Single-residue edits to a minibinder against a bacterial HicB family antitoxin

The starting design was a helical minibinder of 63 residues that rested its first and fourth helices against the target, a bacterial HicB family antitoxin of a type II toxin-antitoxin system. All complexes described here were modelled, and the binding outcomes were predicted from them rather than measured.

Target sequence: MSSTTTNGIAQTHHKTSAKRKPEESLLVSNYNFTVVFTPAEEGGYTVTCPVLPGLVTEGDTLREAREMAREAITGYLEVLMKHGQPLPEKKSRVRTEQIEIKVMAAA

Starting binder sequence: RRRRLLRIMAVLFRLGPEEARAAVDEIVEEDPGLRPFKEEMLRAIKSDDRAEAARLMRRIRRQ

The two are predicted to dock like this:
Amino acid sequence: MSSTTTNGIAQTHHKTSAKRKPEESLLVSNYNFTVVFTPAEEGGYTVTCPVLPGLVTEGDTLREAREMAREAITGYLEVLMKHGQPLPEKKSRVRTEQIEIKVMAAA
Amino acid sequence: RRRRLLRIMAVLFRLGPEEARAAVDEIVEEDPGLRPFKEEMLRAIKSDDRAEAARLMRRIRRQ
């Protein structure tokens, strides 16, 4: 029991030397996407992503919609990779701003 | 849970009409309970109406 402290590190070195780079699959890359959550009239949220044309999913709550966004984006990228299509940039160039407008209603 | 359906529908809008129909046929073959929704899936894809696609996904999930 007392002499086992060193073995874990040494064995880890053997496993990490597997330079076959399966992690070069793009699923291990850090991507950041701007995601839009639009409230649905029947409740919940519709999810879209500006830099991923055609991506759409939904959730009953904001929390669920975030989870579905992650799954939809992951699947979208997997399909792009499977078909040899170009991947988006890892950091989105989409900008969001809040612009206040005061409207004088004539009602 | 129909997570595979949701992932597939997320990308159907990038497909051409033949690929979209083939993908929808495959989805229905894996889950015949979706056959009543086939034409709605194809219409949403053809129209590029993401709000309609989301409403359809929600109806299917809430069944």

On binder helix 1, R7 lay against target E71, V11 and R14 met target Y76, and F13 covered target G54 and V56. On binder helix 4, R50 and M57 also touched target V56, and A54 sat on target T46. Further along that helix, R55, R58, R61 and R62 faced an acidic region formed by target E42, E58, D60 and E64. Each step made one edit to the best design so far, called the reference, and was compared with it.

Step 1. R58A removed a helix 4 arginine that lay against target E42 and E58, formed salt bridges with them and hydrogen bonded to target T46. The variant scored far below the reference and was discarded. The model could no longer place the binder reliably, probably because alanine offers neither the charge nor the reach to engage these acidic residues.

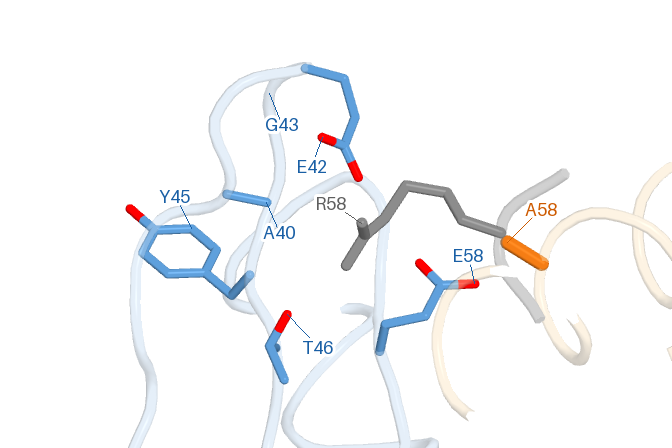
R58A beside target E42, T46 and E58, with the old side chain in gray, the new one in orange and target residues in blue. Here and below, any dashes link polar atoms that lie close in one sampled model; the discussion ignores those that don't recur across predictions.

Step 2. I8R put a charged side chain on helix 1 in place of an isoleucine that had no consistent contact with the target. Predicted binding was essentially unchanged, and the reference was kept. The arginine found no lasting partner either, suggesting that extra positive charge does little unless it reaches an acidic group.

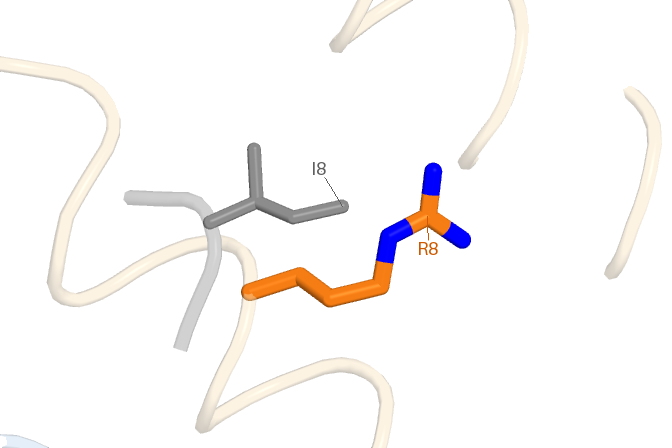
I8R, with no target residue near enough to be drawn.

Step 3. R62G changed the end of helix 4, where the arginine hydrogen bonded to the backbone of target E42 and G43 and formed a salt bridge with target D60. By the model, this design was much less likely to bind, and it was dropped. No dependable binding arrangement emerged. Loss of the polar contacts is a likely cause, although glycine may also have loosened the helix end.

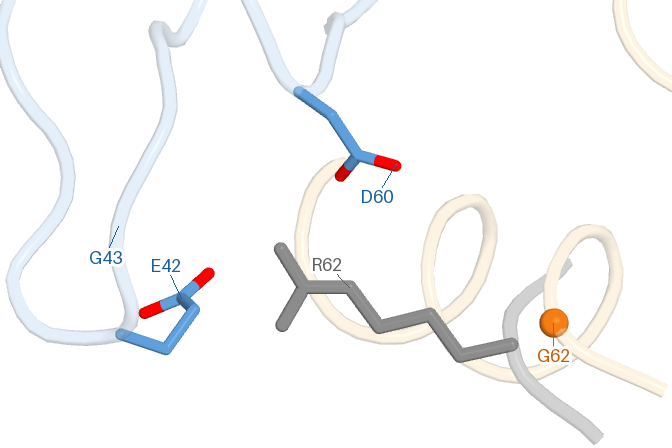
R62G with target E42, G43 and D60.

Step 4. M9I exchanged a helix 1 methionine, which did not regularly touch the target, for a branched hydrophobic residue. The result was about level with the reference, which stayed in place. Isoleucine likewise made no persistent contact. Elsewhere, binder R14 lost its hydrogen bond to target Y76, apparently at little cost.

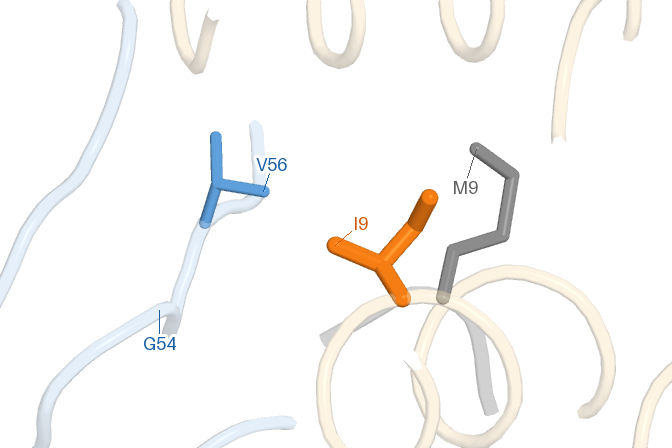
M9I near target G54 and V56.

Step 5. R21E reversed the charge of a helix 2 residue with no stable target partner. The modelled interface neither improved nor deteriorated appreciably, and the edit was not retained. The glutamate also stayed unengaged, which may explain the tolerance, while binder R14 lost its contact with target L80.

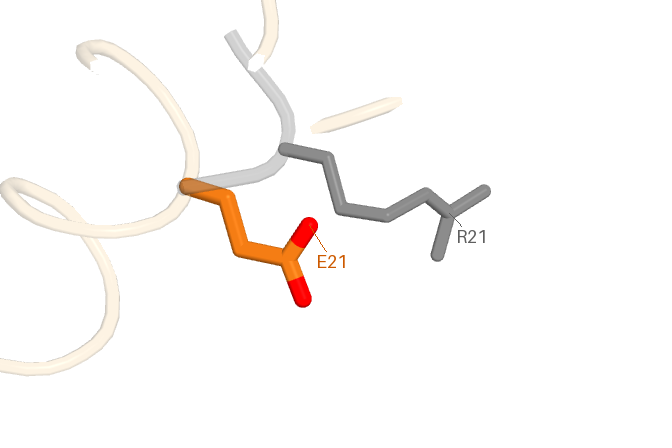
R21E, without any target residue in drawing range.

Step 6. A54H introduced an imidazole ring where a helix 4 alanine rested on target T46. The design fell far below the reference and was rejected. Its position on the target became uncertain. The methyl group of alanine probably fitted a tight space between the helix and the target strand, leaving too little room for histidine.

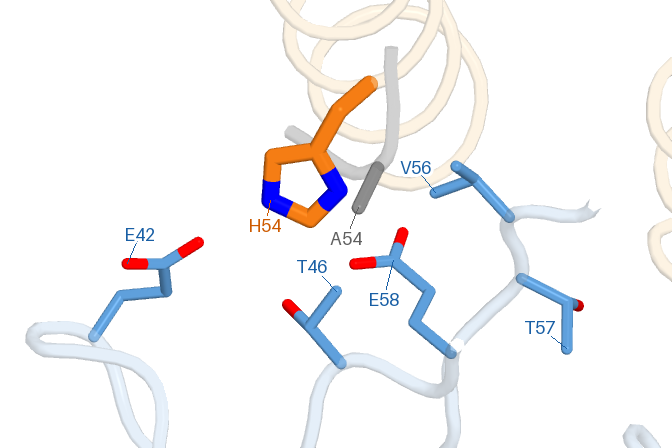
A54H among target E42, T46, V56 and E58.

Step 7. M57E placed a carboxylate on helix 4 where methionine had leaned on target V56. Binding became much less likely in the model, so the reference stood. No well-defined complex was obtained. The edit plausibly both removed a hydrophobic contact and brought negative charge close to target E58.

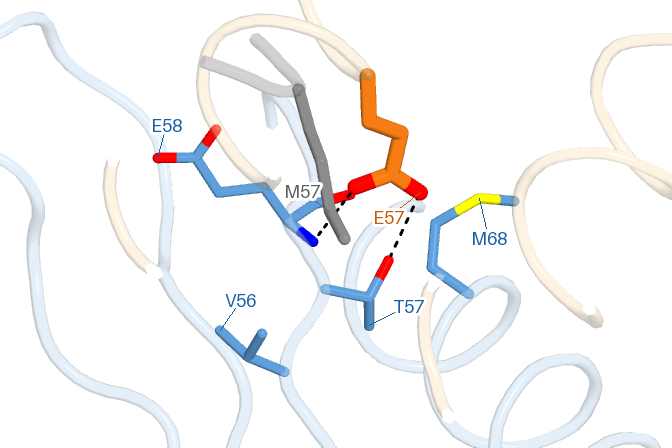
M57E with target V56, T57, E58 and M68.

Step 8. R14M replaced the helix 1 arginine that hydrogen bonded to target Y76 and lay against both Y76 and L80. The modelled interface improved, and this design became the reference. Methionine kept the packing with target Y76 and L80 and extended it to V79, while binder A10 gained a backbone-to-backbone hydrogen bond with target V56. This face of the target helix is largely hydrophobic, so a flexible nonpolar side chain probably suited it better than a charged one. Step 4 had already suggested that the hydrogen bond to Y76 was dispensable.

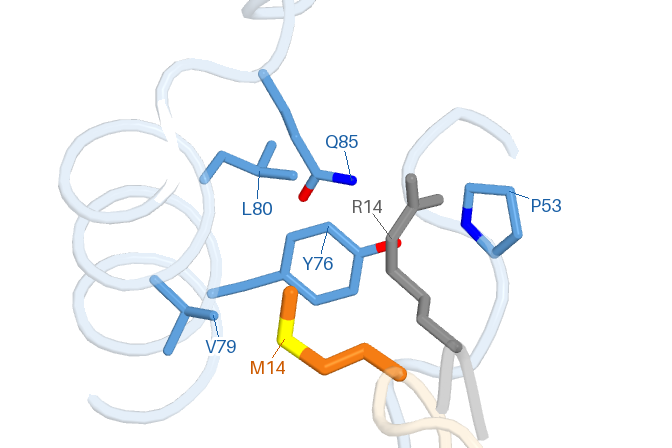
R14M beside target Y76, V79 and L80.

Step 9. R50A shortened a helix 4 arginine that lay over target G54 and V56. The variant scored about the same as the new reference and was not carried forward. Alanine only grazed target T46, T48 and V56. The arginine had formed no salt bridge, which may be why it was easier to spare than binder R58 or R62.

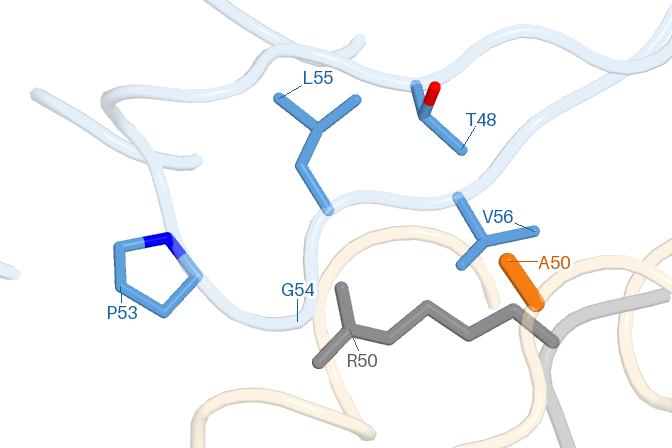
R50A with target T48, G54 and V56.

Step 10. F13G removed the helix 1 aromatic ring that covered target G54 and V56. By the model, the design was more likely to bind, and it became the reference, now carrying F13G and R14M. Glycine made only glancing contact with target G54, and binder R50 shifted its packing from target G54 to T48. The ring may have crowded this part of the interface, although the contacts alone do not establish why its removal helped.

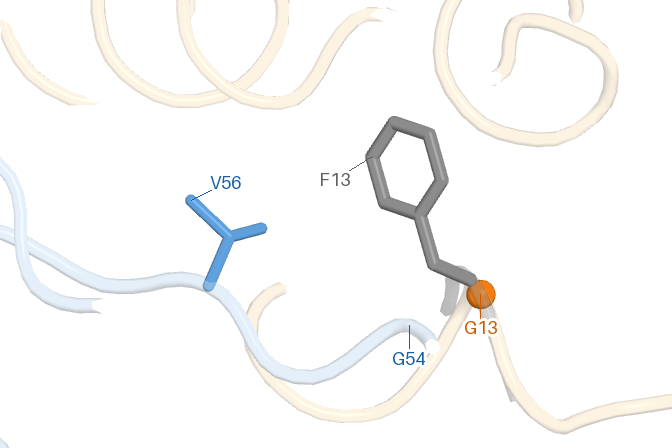
F13G next to target G54 and V56.

Step 11. R62N substituted a short, neutral amide for the arginine that paired with target D60 and hydrogen bonded to the backbone of target E42 and G43. The modelled interface deteriorated sharply, and the edit was set aside. Asparagine held no regular contact. Binder R58 took up target D60 and the G43 backbone but gave up its hydrogen bond to target T46. Together with step 3, this suggested that the position needed the length and charge of arginine, and that polarity alone was insufficient.

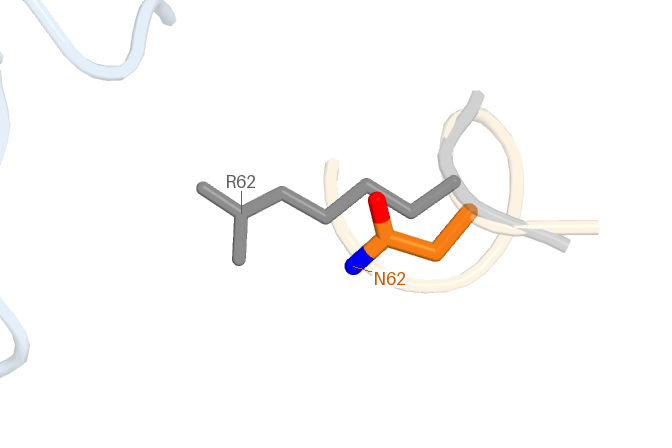
R62N, with the old binder superimposed on the new pose and no target residue close enough to be drawn.

Step 12. I45A trimmed a helix 3 isoleucine that had no sustained contact with the target. The design scored above the reference and replaced it, adding I45A to F13G and R14M. Alanine did not engage the target either, so the contacts leave the gain unexplained. A change in how the binder's own helices packed is one possibility.

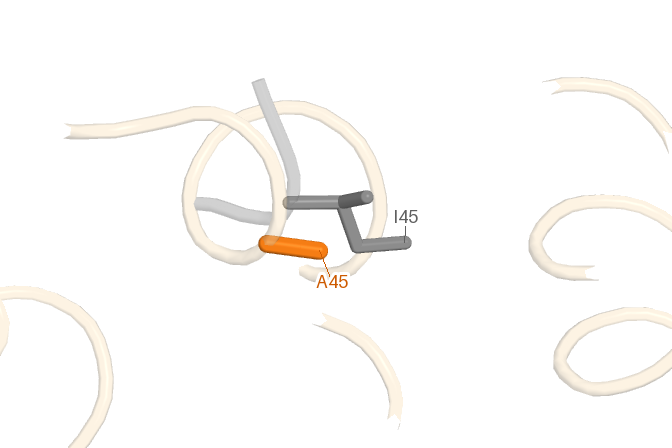
I45A, with no target residue nearby to show.

Step 13. A10S added a hydroxyl to the helix 1 alanine that touched target A72 and shared a backbone hydrogen bond with target V56. The prediction hardly moved, and alanine was retained. Serine preserved both interactions, presumably because it is nearly as small and the hydrogen bond involves only main-chain atoms.

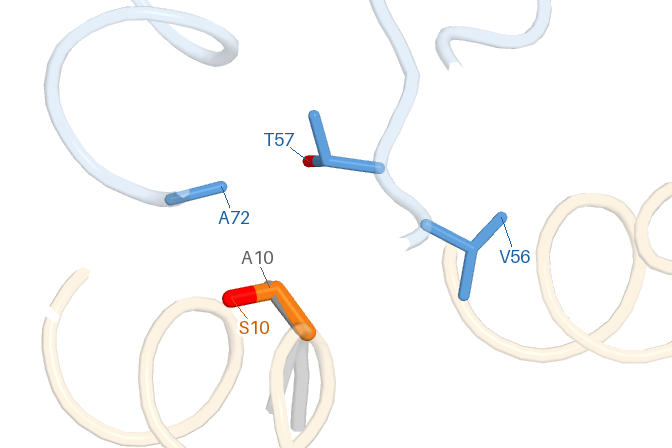
A10S with target V56, T57 and A72.

Step 14. M57K put lysine in place of the helix 4 methionine, which by then contacted target V56 and T57. The variant scored below the reference and was not kept. Lysine lay against target T57 and E58 and no longer against V56. Binder A53 picked up target V56 and binder L6 met target M68, without making up the difference. The penalty was milder than that of M57E on an earlier reference, as might be expected beside an acidic residue, but both results pointed to a preference for a nonpolar side chain over V56.

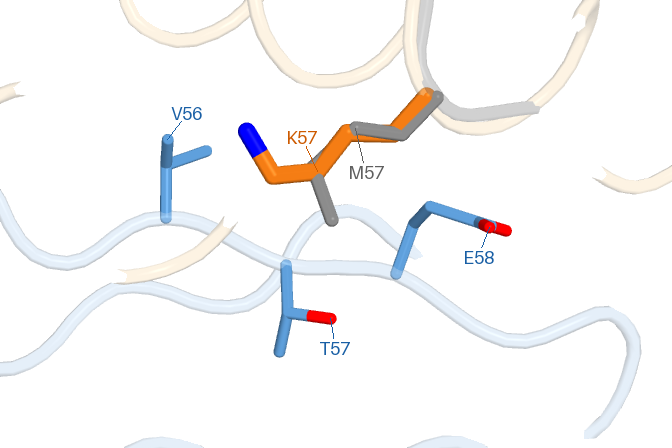
M57K alongside target V56, T57 and E58.

Step 15. R61M placed a long, uncharged side chain on helix 4 where arginine formed salt bridges with target E58, D60 and E64. The model rated this design far less likely to bind, and the reference was unchanged. The binder had no reliable placement. Methionine keeps much of the length of arginine, so the lost pairing with the acidic cluster was the probable cause.

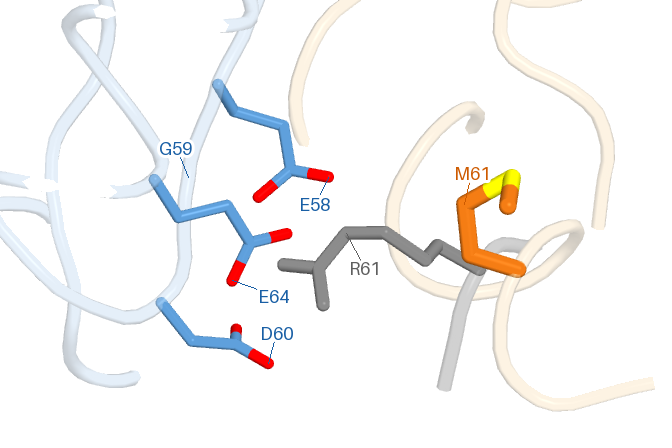
R61M with target E58, D60 and E64.

Step 16. R61V replaced the same arginine, the partner of target E58, D60 and E64, with a short, branched residue. It scored far below the reference and was discarded. Again the model settled on no convincing complex. Valine is a relatively poor helix former, but the similar result with methionine suggested that the missing charge was explanation enough.

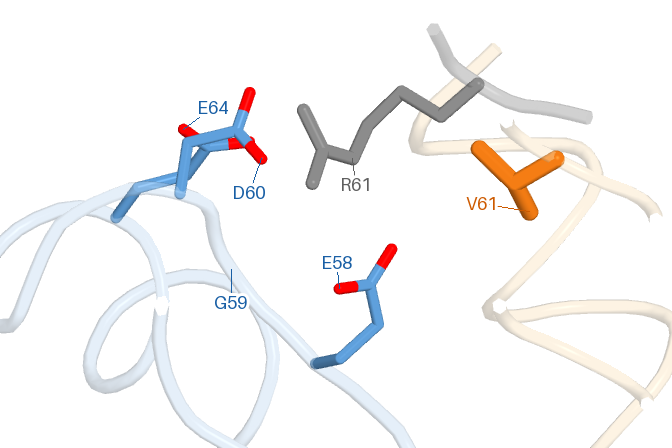
R61V near target E58, G59, D60 and E64.

Step 17. R55K exchanged one basic residue for another at a helix 4 position that rested against target E42. The design was about as likely to bind as the reference, by the model, and was not adopted. Lysine only brushed E42. Either that packing contributed little, or keeping a positive charge nearby was sufficient.

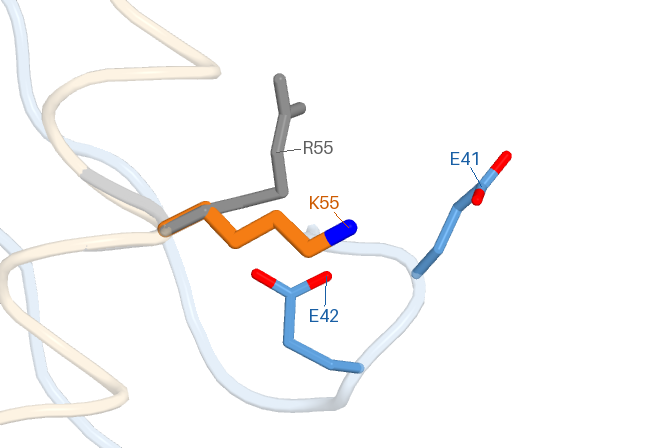
R55K beside target E41 and E42.

The best design overall was the one from step 12, carrying F13G, R14M and I45A. It scored far above the starting design, and its interface was predicted with confidence.

Final binder sequence: RRRRLLRIMAVLGMLGPEEARAAVDEIVEEDPGLRPFKEEMLRAAKSDDRAEAARLMRRIRRQ

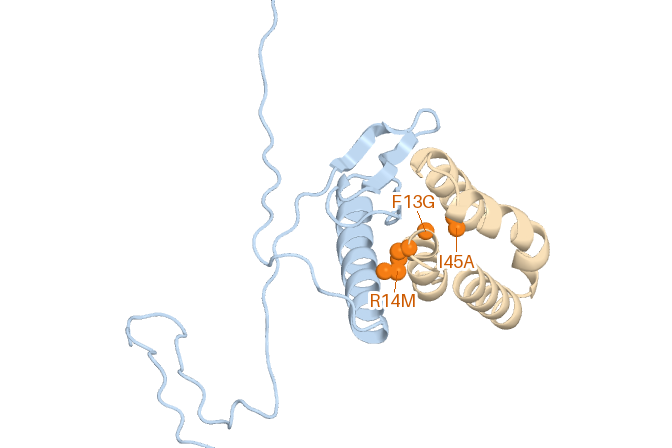
The whole final complex, with the target in pale blue, the binder in pale orange and the side chains that differ from the start as orange spheres.

Against this target, the predictions favored a binder that matched the acidic strands and loops with arginines and the hydrophobic helix face with nonpolar residues. On binder helix 4, R58 paired with target E42 and E58, R61 with target E58, D60 and E64, and R62 with target D60 and the backbone of E42 and G43. Every replacement tried at these positions was uncharged and carried a large predicted penalty; lysine was not tested there. On the same helix, the model preferred a small residue at position 54, over target T46, and methionine to either charge at position 57, over target V56 and T57.

On binder helix 1, the predictions favored methionine over arginine at position 14, against target Y76, V79 and L80, and glycine over phenylalanine at position 13. Alanine and serine served about equally at position 10, where the backbone bonded to target V56. Away from the interface, alanine was preferred to isoleucine at binder position 45, for unclear reasons. The final model also showed binder R3 paired with target E67 and E71, binder R7 against target E71, binder V11 against target Y76 and binder E19 hydrogen bonded to target H83, but no edit tested these contacts. Binder positions 8, 9, 21, 50 and 55 each tolerated the edit tried. The changes to avoid, by the model, were neutralizing binder R58, R61 or R62, adding bulk at position 54 and placing a charge at position 57.